The target was a putative Xre family protein from Nostocales.

Target sequence: MNFTSMIEDNQQEQEKSPLRLLREEAGLTRPQVKQIIGVSERRQADWESGKAMPSAENIASLCRLYKVSLKTMFKSLGIDVSSIPNDE

Starting binder sequence: SRMLSLKEVFKIISRAIQILSVLHGVSYKNAIQFFEHLYNDSKAHIKKNGSISSKDFIKLLFKELKKVGGKYFSDKEKKLAIKAIKNILNQ

Predicted complex (target, then binder):
Amino acid sequence: MNFTSMIEDNQQEQEKSPLRLLREEAGLTRPQVKQIIGVSERRQADWESGKAMPSAENIASLCRLYKVSLKTMFKSLGIDVSSIPNDE
Amino acid sequence: SRMLSLKEVFKIISRAIQILSVLHGVSYKNAIQFFEHLYNDSKAHIKKNGSISSKDFIKLLFKELKKVGGKYFSDKEKKLAIKAIKNILNQ
């Protein structure tokens, strides 16, 4: 099995969650996020799997922690931002 | 320095490919082709030494970016690849 096929097989078996990827790109584990913003790992898992939506206040906290824009965060939550005007 | 098995190297690379392609729109094909070079270098290192340190894995990442990175990645995408790998290693 070549490398391409190994990667494709691995990623078919993995949960695809843009929100989880943002946390991982920020270098954070769920326990670390809990320590910093006080949100349980269970709630984080529910957000990352799409079972629940974070509150507006939690969205703001995640943006600050992951150092991403609101548009990036809304996209990671599955919200279409293409027609939303920019601040400038 | 964290010591990595080949299985751990593969998981780190697979996650970096996801971050680059899903979050940053980097060509999935280009990311796979680039990271195959890093995987093969790491495999050779592990065959010789039993494992690879995170420091040596990062050295191989920089070596491959310098050698072939421009074929697959823009300068911005190279920086994103470095950030992704370093941050995954710190988890």

All structures, and every judgement of whether an edit helped, hurt or preserved binding, were computed rather than measured.

## Variant 1

As a result of Arg15→Leu, Tyr28→Phe and Gln91→Asn in the binder, predicted affinity was gained. Arg15, in helix 1, had sat near the like-charged target Arg20, whereas leucine rested against target Glu24. In helix 2, Phe28 traded tyrosine's hydrogen bond to target Gln11 for packing against target Ile7, Glu8 and Gln11. The terminal Asn91 still touched target Gly27 but lost a hydrogen bond to the backbone of target Glu24. Less repulsion and better packing may have helped, though no edit was isolated. This variant became the parent.

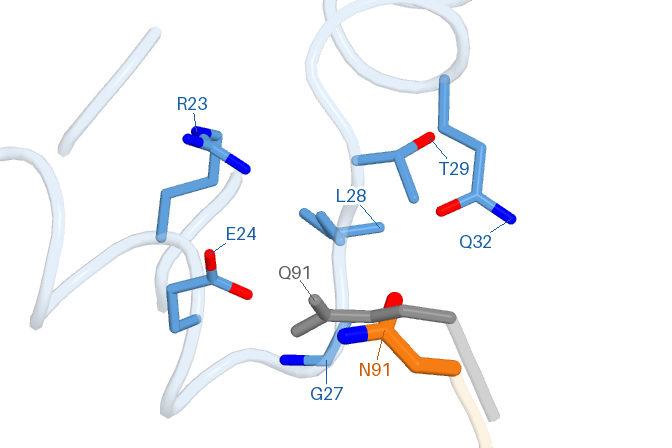
Gln91→Asn near target Glu24, Gly27 and Thr29, with the old side chain gray, the new one orange and target residues blue. Dashes in these pictures mark polar contacts in a single prediction; the discussion ignores those that don't recur across predictions.

## Variant 2

Phe10→Leu, Leu15→Lys and Gln18→Lys left a much weaker predicted binder. In the parent's helix 1, Phe10 lay against target Phe3, Met6, Ile7 and Asn10, and Gln18 against target Gln11 and Leu21. The variant could not be placed reliably, so lost aromatic packing and restored charge near target Arg20 were only possible causes. The edits were dropped.

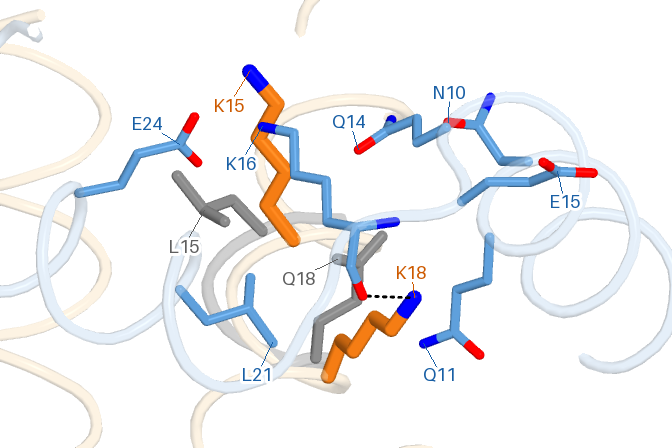
Gln18→Lys and Leu15→Lys with target Gln11, Lys16, Leu21 and Glu24.

## Variant 3

The Ile32→Val and Asn87→Ser variant was set against the parent, and its modelled binding was superior. In helix 2, the smaller valine kept contact with target Phe3 and Thr4 but no longer reached target Ile7. In helix 4, serine preserved the hydrogen bond to the backbone of target Glu25 and also nestled against that residue. Binder Ser14 gained a hydrogen bond to target Gln11, suggesting that the smaller side chains together let the binder settle better. Both edits were carried into the new parent.

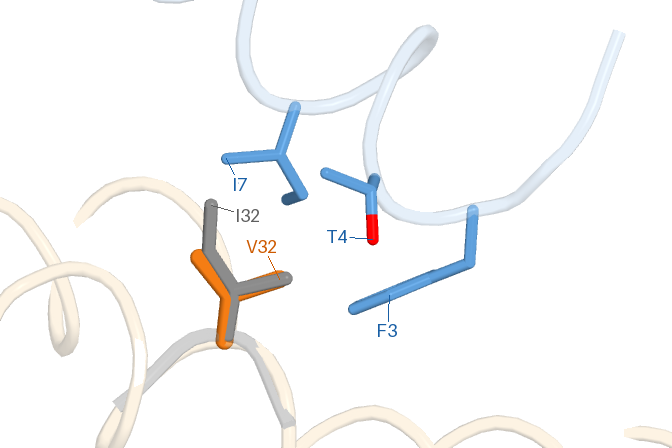
Ile32→Val beside target Phe3, Thr4 and Ile7.

## Variant 4

According to the model, Phe10→Ile, Ile19→Gly and Lys83→Tyr likely diminished binding greatly. Ile19 had covered target Leu21, Glu24 and Glu25, while Lys83 in helix 4 only grazed target Glu25. No dependable complex emerged, but glycine would remove that cover and could loosen helix 1. The parent was kept.

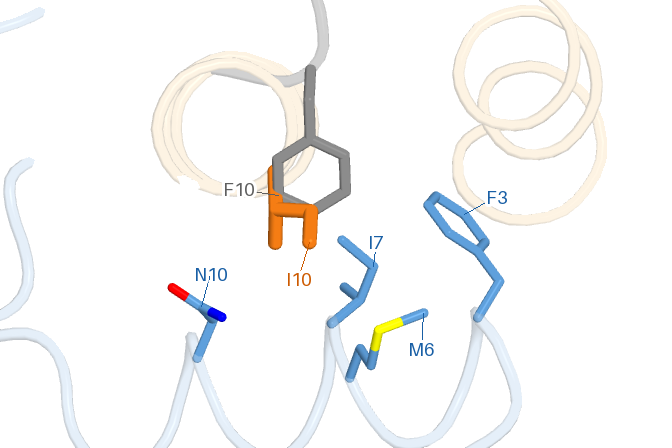
Phe10→Ile among target Phe3, Met6, Ile7 and Asn10.

## Variant 5

With Leu15→Lys and Leu23→Lys, much predicted affinity was lost. Leu23, in helix 1, had fitted against target Pro18, Leu21, Leu22 and Glu25. Burying a charge in this largely nonpolar patch was probably costly, although the variant's own contacts were too uncertain to read. Neither edit was retained.

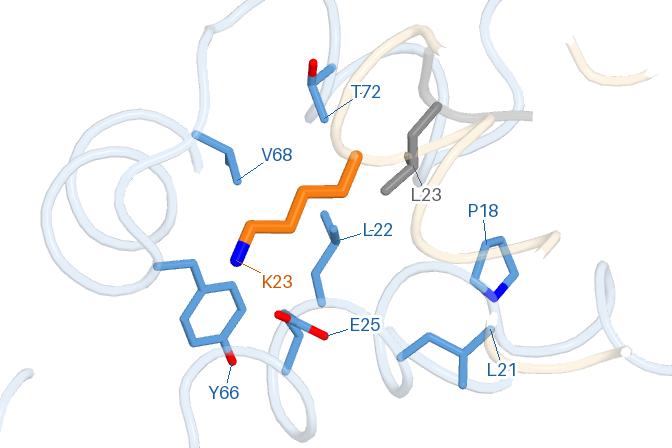
Leu23→Lys with target Pro18, Leu21, Leu22 and Glu25.

## Variant 6

Gln18→Asp, Leu23→Ile and Ser87→Lys made for a weaker binder in the prediction. Asp18 still hydrogen-bonded to target Gln11, but Ile23 lost touch with target Leu21 and Glu25, and binder Ser14 lost its bonds to target Gln11. Lys87 formed a salt bridge with target Glu25 and hydrogen bonds to the backbone of target Tyr66 and Lys67. These gains apparently did not repay the losses along helix 1, and the parent stood.

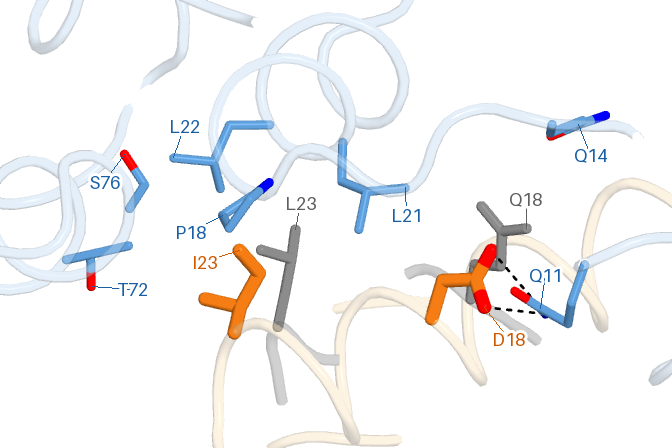
Leu23→Ile and Gln18→Asp near target Gln11, Pro18, Leu21 and Leu22.

## Variant 7

Compared with the parent, the Leu23→Lys, Gln33→Glu and Asn91→Gln variant showed far inferior computed binding and was discarded. Gln33 in helix 2 had made no lasting contact, while the parent's Asn91 hydrogen-bonded to target Glu24 and the backbone of target Leu28. With no trustworthy structure, lysine facing the target's leucines was again a suspect.

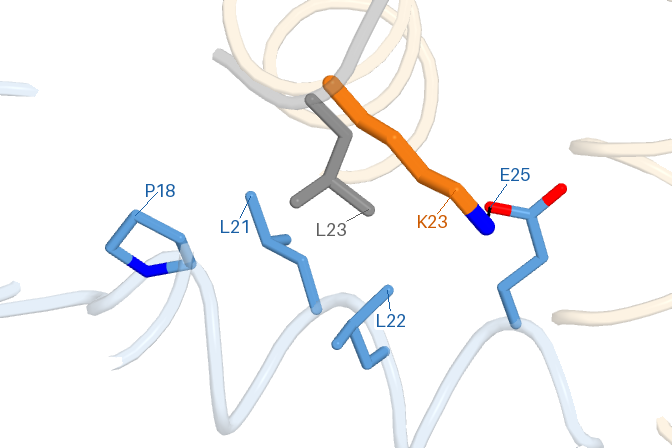
Leu23→Lys beside target Pro18, Leu21, Leu22 and Glu25.

## Variant 8

The model indicated that Leu23→Lys and Phe35→His likely weakened binding severely. Phe35 in helix 2 had only brushed target Phe3, and the new arrangement was unresolved. Every variant with Lys23 had fallen sharply, which implicated the lysine without isolating it. The parent remained.

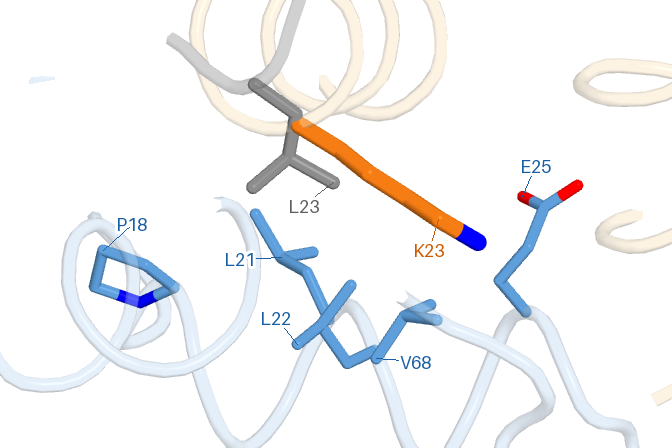
Leu23→Lys near target Pro18, Leu21, Leu22 and Val68.

## Variant 9

As a result of Ser14→Arg and Asn91→Asp, predicted affinity dropped steeply. Ser14, in helix 1, had hydrogen-bonded to target Asn10 and Gln11. Arginine kept the former bond and reached target Ile7, but both it and binder Gln18 lost hold of target Gln11, perhaps because its bulk pushed the helices apart. Asp91 retained only its contact with target Gly27. Both edits were dropped.

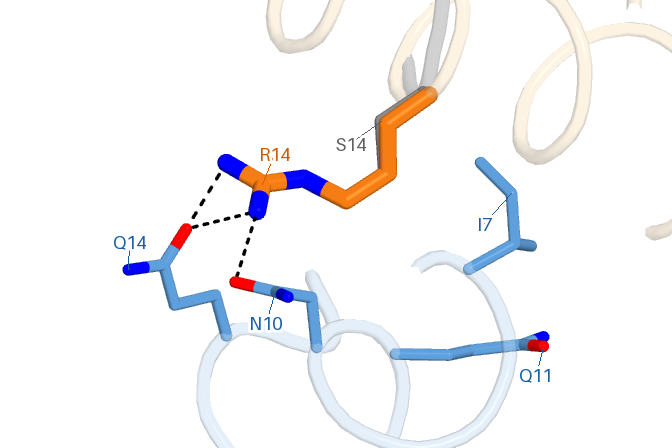
Ser14→Arg with target Ile7, Asn10, Gln11 and Gln14.

## Variant 10

Ile17→Val, Gln18→Ile and Phe35→Met left a binder expected to be far weaker, so the parent stayed. Ile17, in helix 1, had leaned on target Ile7, and Gln18 had hydrogen-bonded to target Gln11. Valine offered less reach and isoleucine no polar group, but no reliable complex was available to support either explanation.

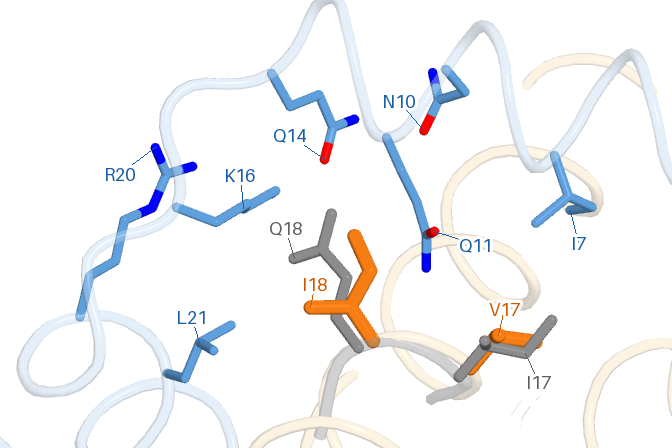
Gln18→Ile and Ile17→Val near target Ile7, Gln11 and Leu21.

## Variant 11

The Phe10→Tyr, Gln18→Leu and Asn91→Glu variant was weighed against the parent, and its predicted binding was far poorer. Its position on the target was uncertain. Leucine's side chain could not hydrogen-bond to target Gln11, and tyrosine's hydroxyl may have suited the greasy surface around target Met6 and Ile7 poorly. The variant was set aside.

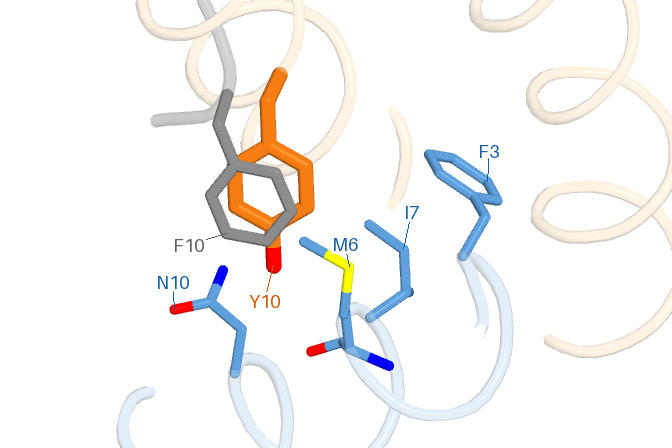
Phe10→Tyr among target Phe3, Met6, Ile7 and Asn10.

## Variant 12

By the model's account, Leu15→Arg, Leu23→Ile and Asn91→Tyr likely reduced binding sharply. Arg15 formed salt bridges with target Glu24 and Glu25 but approached the like-charged target Lys16. Ile23 lost target Pro18 and Glu25, Tyr91 found no stable partner, and binder Ser14 and Gln18 each lost a hydrogen bond to target Gln11. Salt bridges again seemed insufficient compensation, and the parent was kept.

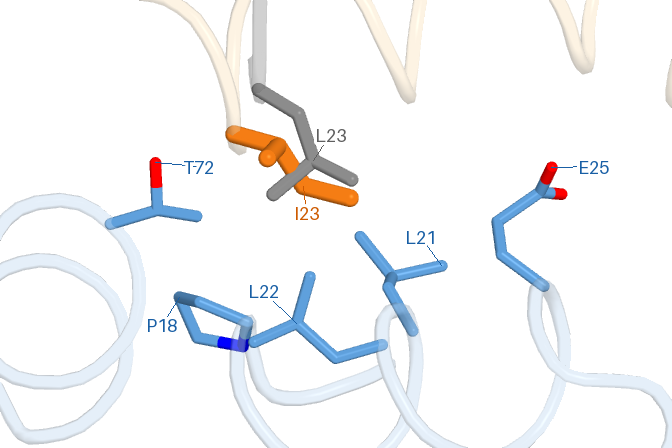
Leu23→Ile with target Pro18, Leu21, Leu22 and Glu25.

## Variant 13

Through Leu23→Val and Ser87→Asn, computed affinity was lost. Valine kept the nonpolar contacts but fell short of target Glu25, and Asn87 bonded to that glutamate without holding its backbone. Binder Ser14 and Gln18 lost their hydrogen bonds to target Gln11, possibly reflecting a shift of helix 1. Neither edit went forward.

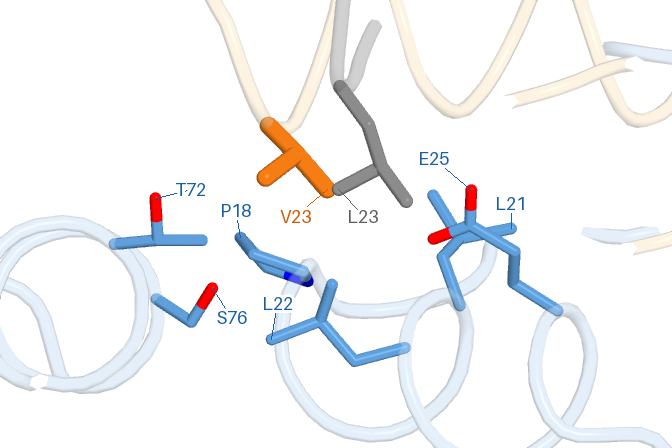
Leu23→Val beside target Pro18, Leu21, Leu22 and Glu25.

## Variant 14

Gln18→Asp, Ile19→Asn and His24→Arg, all in helix 1, produced a much weaker modelled binder. His24 had touched and hydrogen-bonded to target Glu25. Disturbing that fit, or placing polar asparagine against target Leu21, might have been responsible, but the new contacts could not be established. The parent was unchanged.

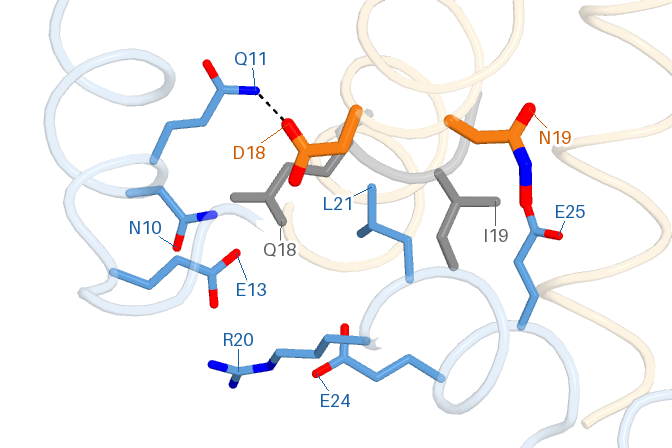
Gln18→Asp and Ile19→Asn near target Gln11, Leu21, Glu24 and Glu25.

## Variant 15

Set against the parent, the Phe10→Gly and Phe35→Glu variant was far inferior in predicted binding and was dropped. Glycine replaced the ring's broad packing with only a backbone hydrogen bond to target Asn10, and binder Ser14 lost its hydrogen bonds. Glu35 skimmed target Phe3 as its predecessor had, making position 10 the likelier cause at the interface.

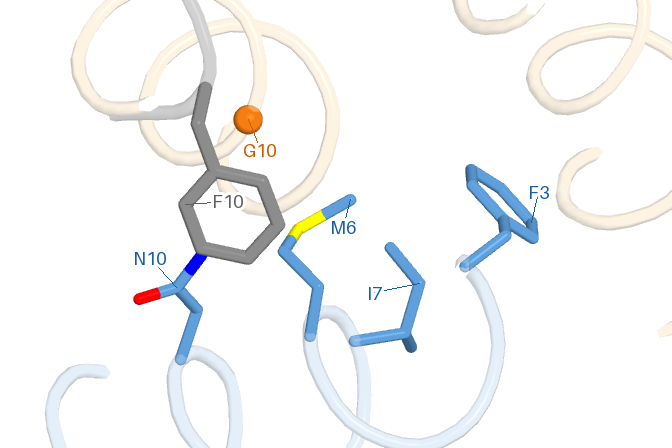
Phe10→Gly with target Phe3, Met6, Ile7 and Asn10.

## Variant 16

The model suggested that Ile13→Phe and Leu15→Phe likely impaired binding greatly. These helix 1 positions kept their respective partners, target Phe3 and Glu24. However, binder Ile19 lost target Leu21 and Glu24, and binder Ser14 lost a hydrogen bond to target Gln11. The larger rings may have propped their neighbours away from the surface. The parent was retained.

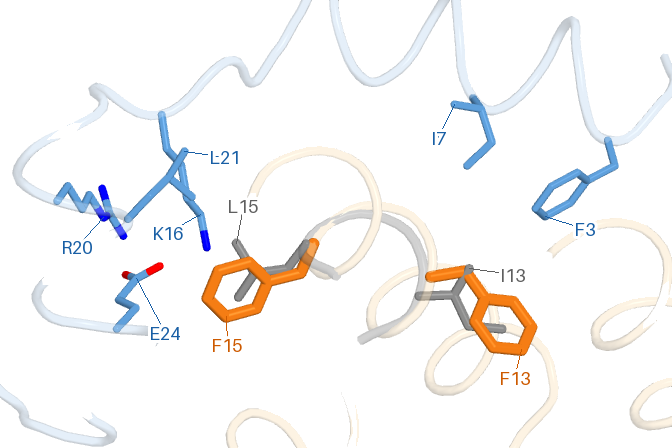
Leu15→Phe and Ile13→Phe near target Phe3, Ile7, Arg20 and Glu24.

## Variant 17

As a result of Ser14→Gln and Glu36→Phe, a great deal of predicted affinity was lost. Phe36 in helix 2 touched target Phe3, as glutamate had. Gln14 lay against target Ile7 and Asn10 without serine's hydrogen bonds, and binder Gln18 parted from target Gln11. As with arginine, a long side chain at position 14 seemed to crowd the site. The edits were discarded.

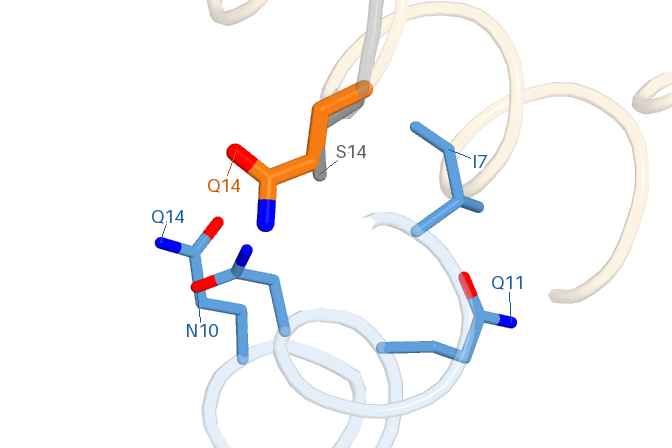
Ser14→Gln with target Ile7, Asn10, Gln11 and Gln14.

## Final design

Variant 3 was the best overall, with far better predicted binding than the start and a confidently modelled interface. It carried Arg15→Leu, Tyr28→Phe, Ile32→Val, Asn87→Ser and Gln91→Asn.

Final sequence: SRMLSLKEVFKIISLAIQILSVLHGVSFKNAVQFFEHLYNDSKAHIKKNGSISSKDFIKLLFKELKKVGGKYFSDKEKKLAIKAIKSILNN

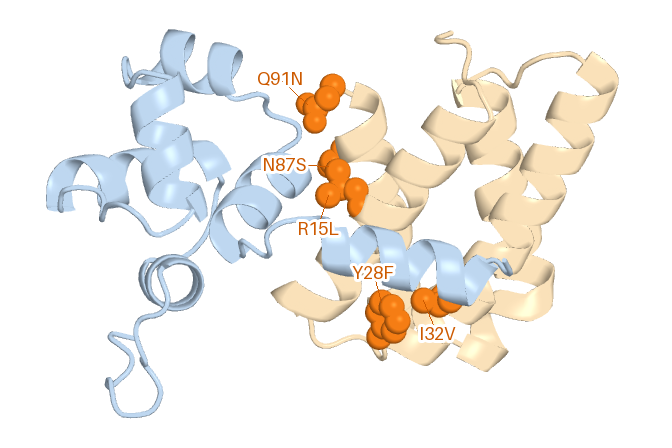
The final complex, with the target pale blue, the binder pale orange and side chains that differ from the start as orange spheres.

## What the predictions favored

Because edits came in groups, these preferences were inferences. Binder helix 1 carried most of the interface. The predictions favored aromatic Phe10 and aliphatic Ile13 and Ile17 over the patch around target Phe3 and Ile7, and nonpolar Ile19, Val22 and Leu23 around target Leu21. Between those patches, the binder's small Ser14 and polar Gln18 hydrogen-bonded to target Gln11, and every rejected variant with a readable structure had lost part of that network. Support came from Leu15 and His24, nonpolar Phe28 and Val32, and short polar side chains at binder positions 87 and 91.

The predictions disfavored variants that replaced binder Phe10, enlarged positions 13 to 15, put positive charge at 15 or 23, or gave up helix 1 packing and hydrogen bonds in exchange for salt bridges.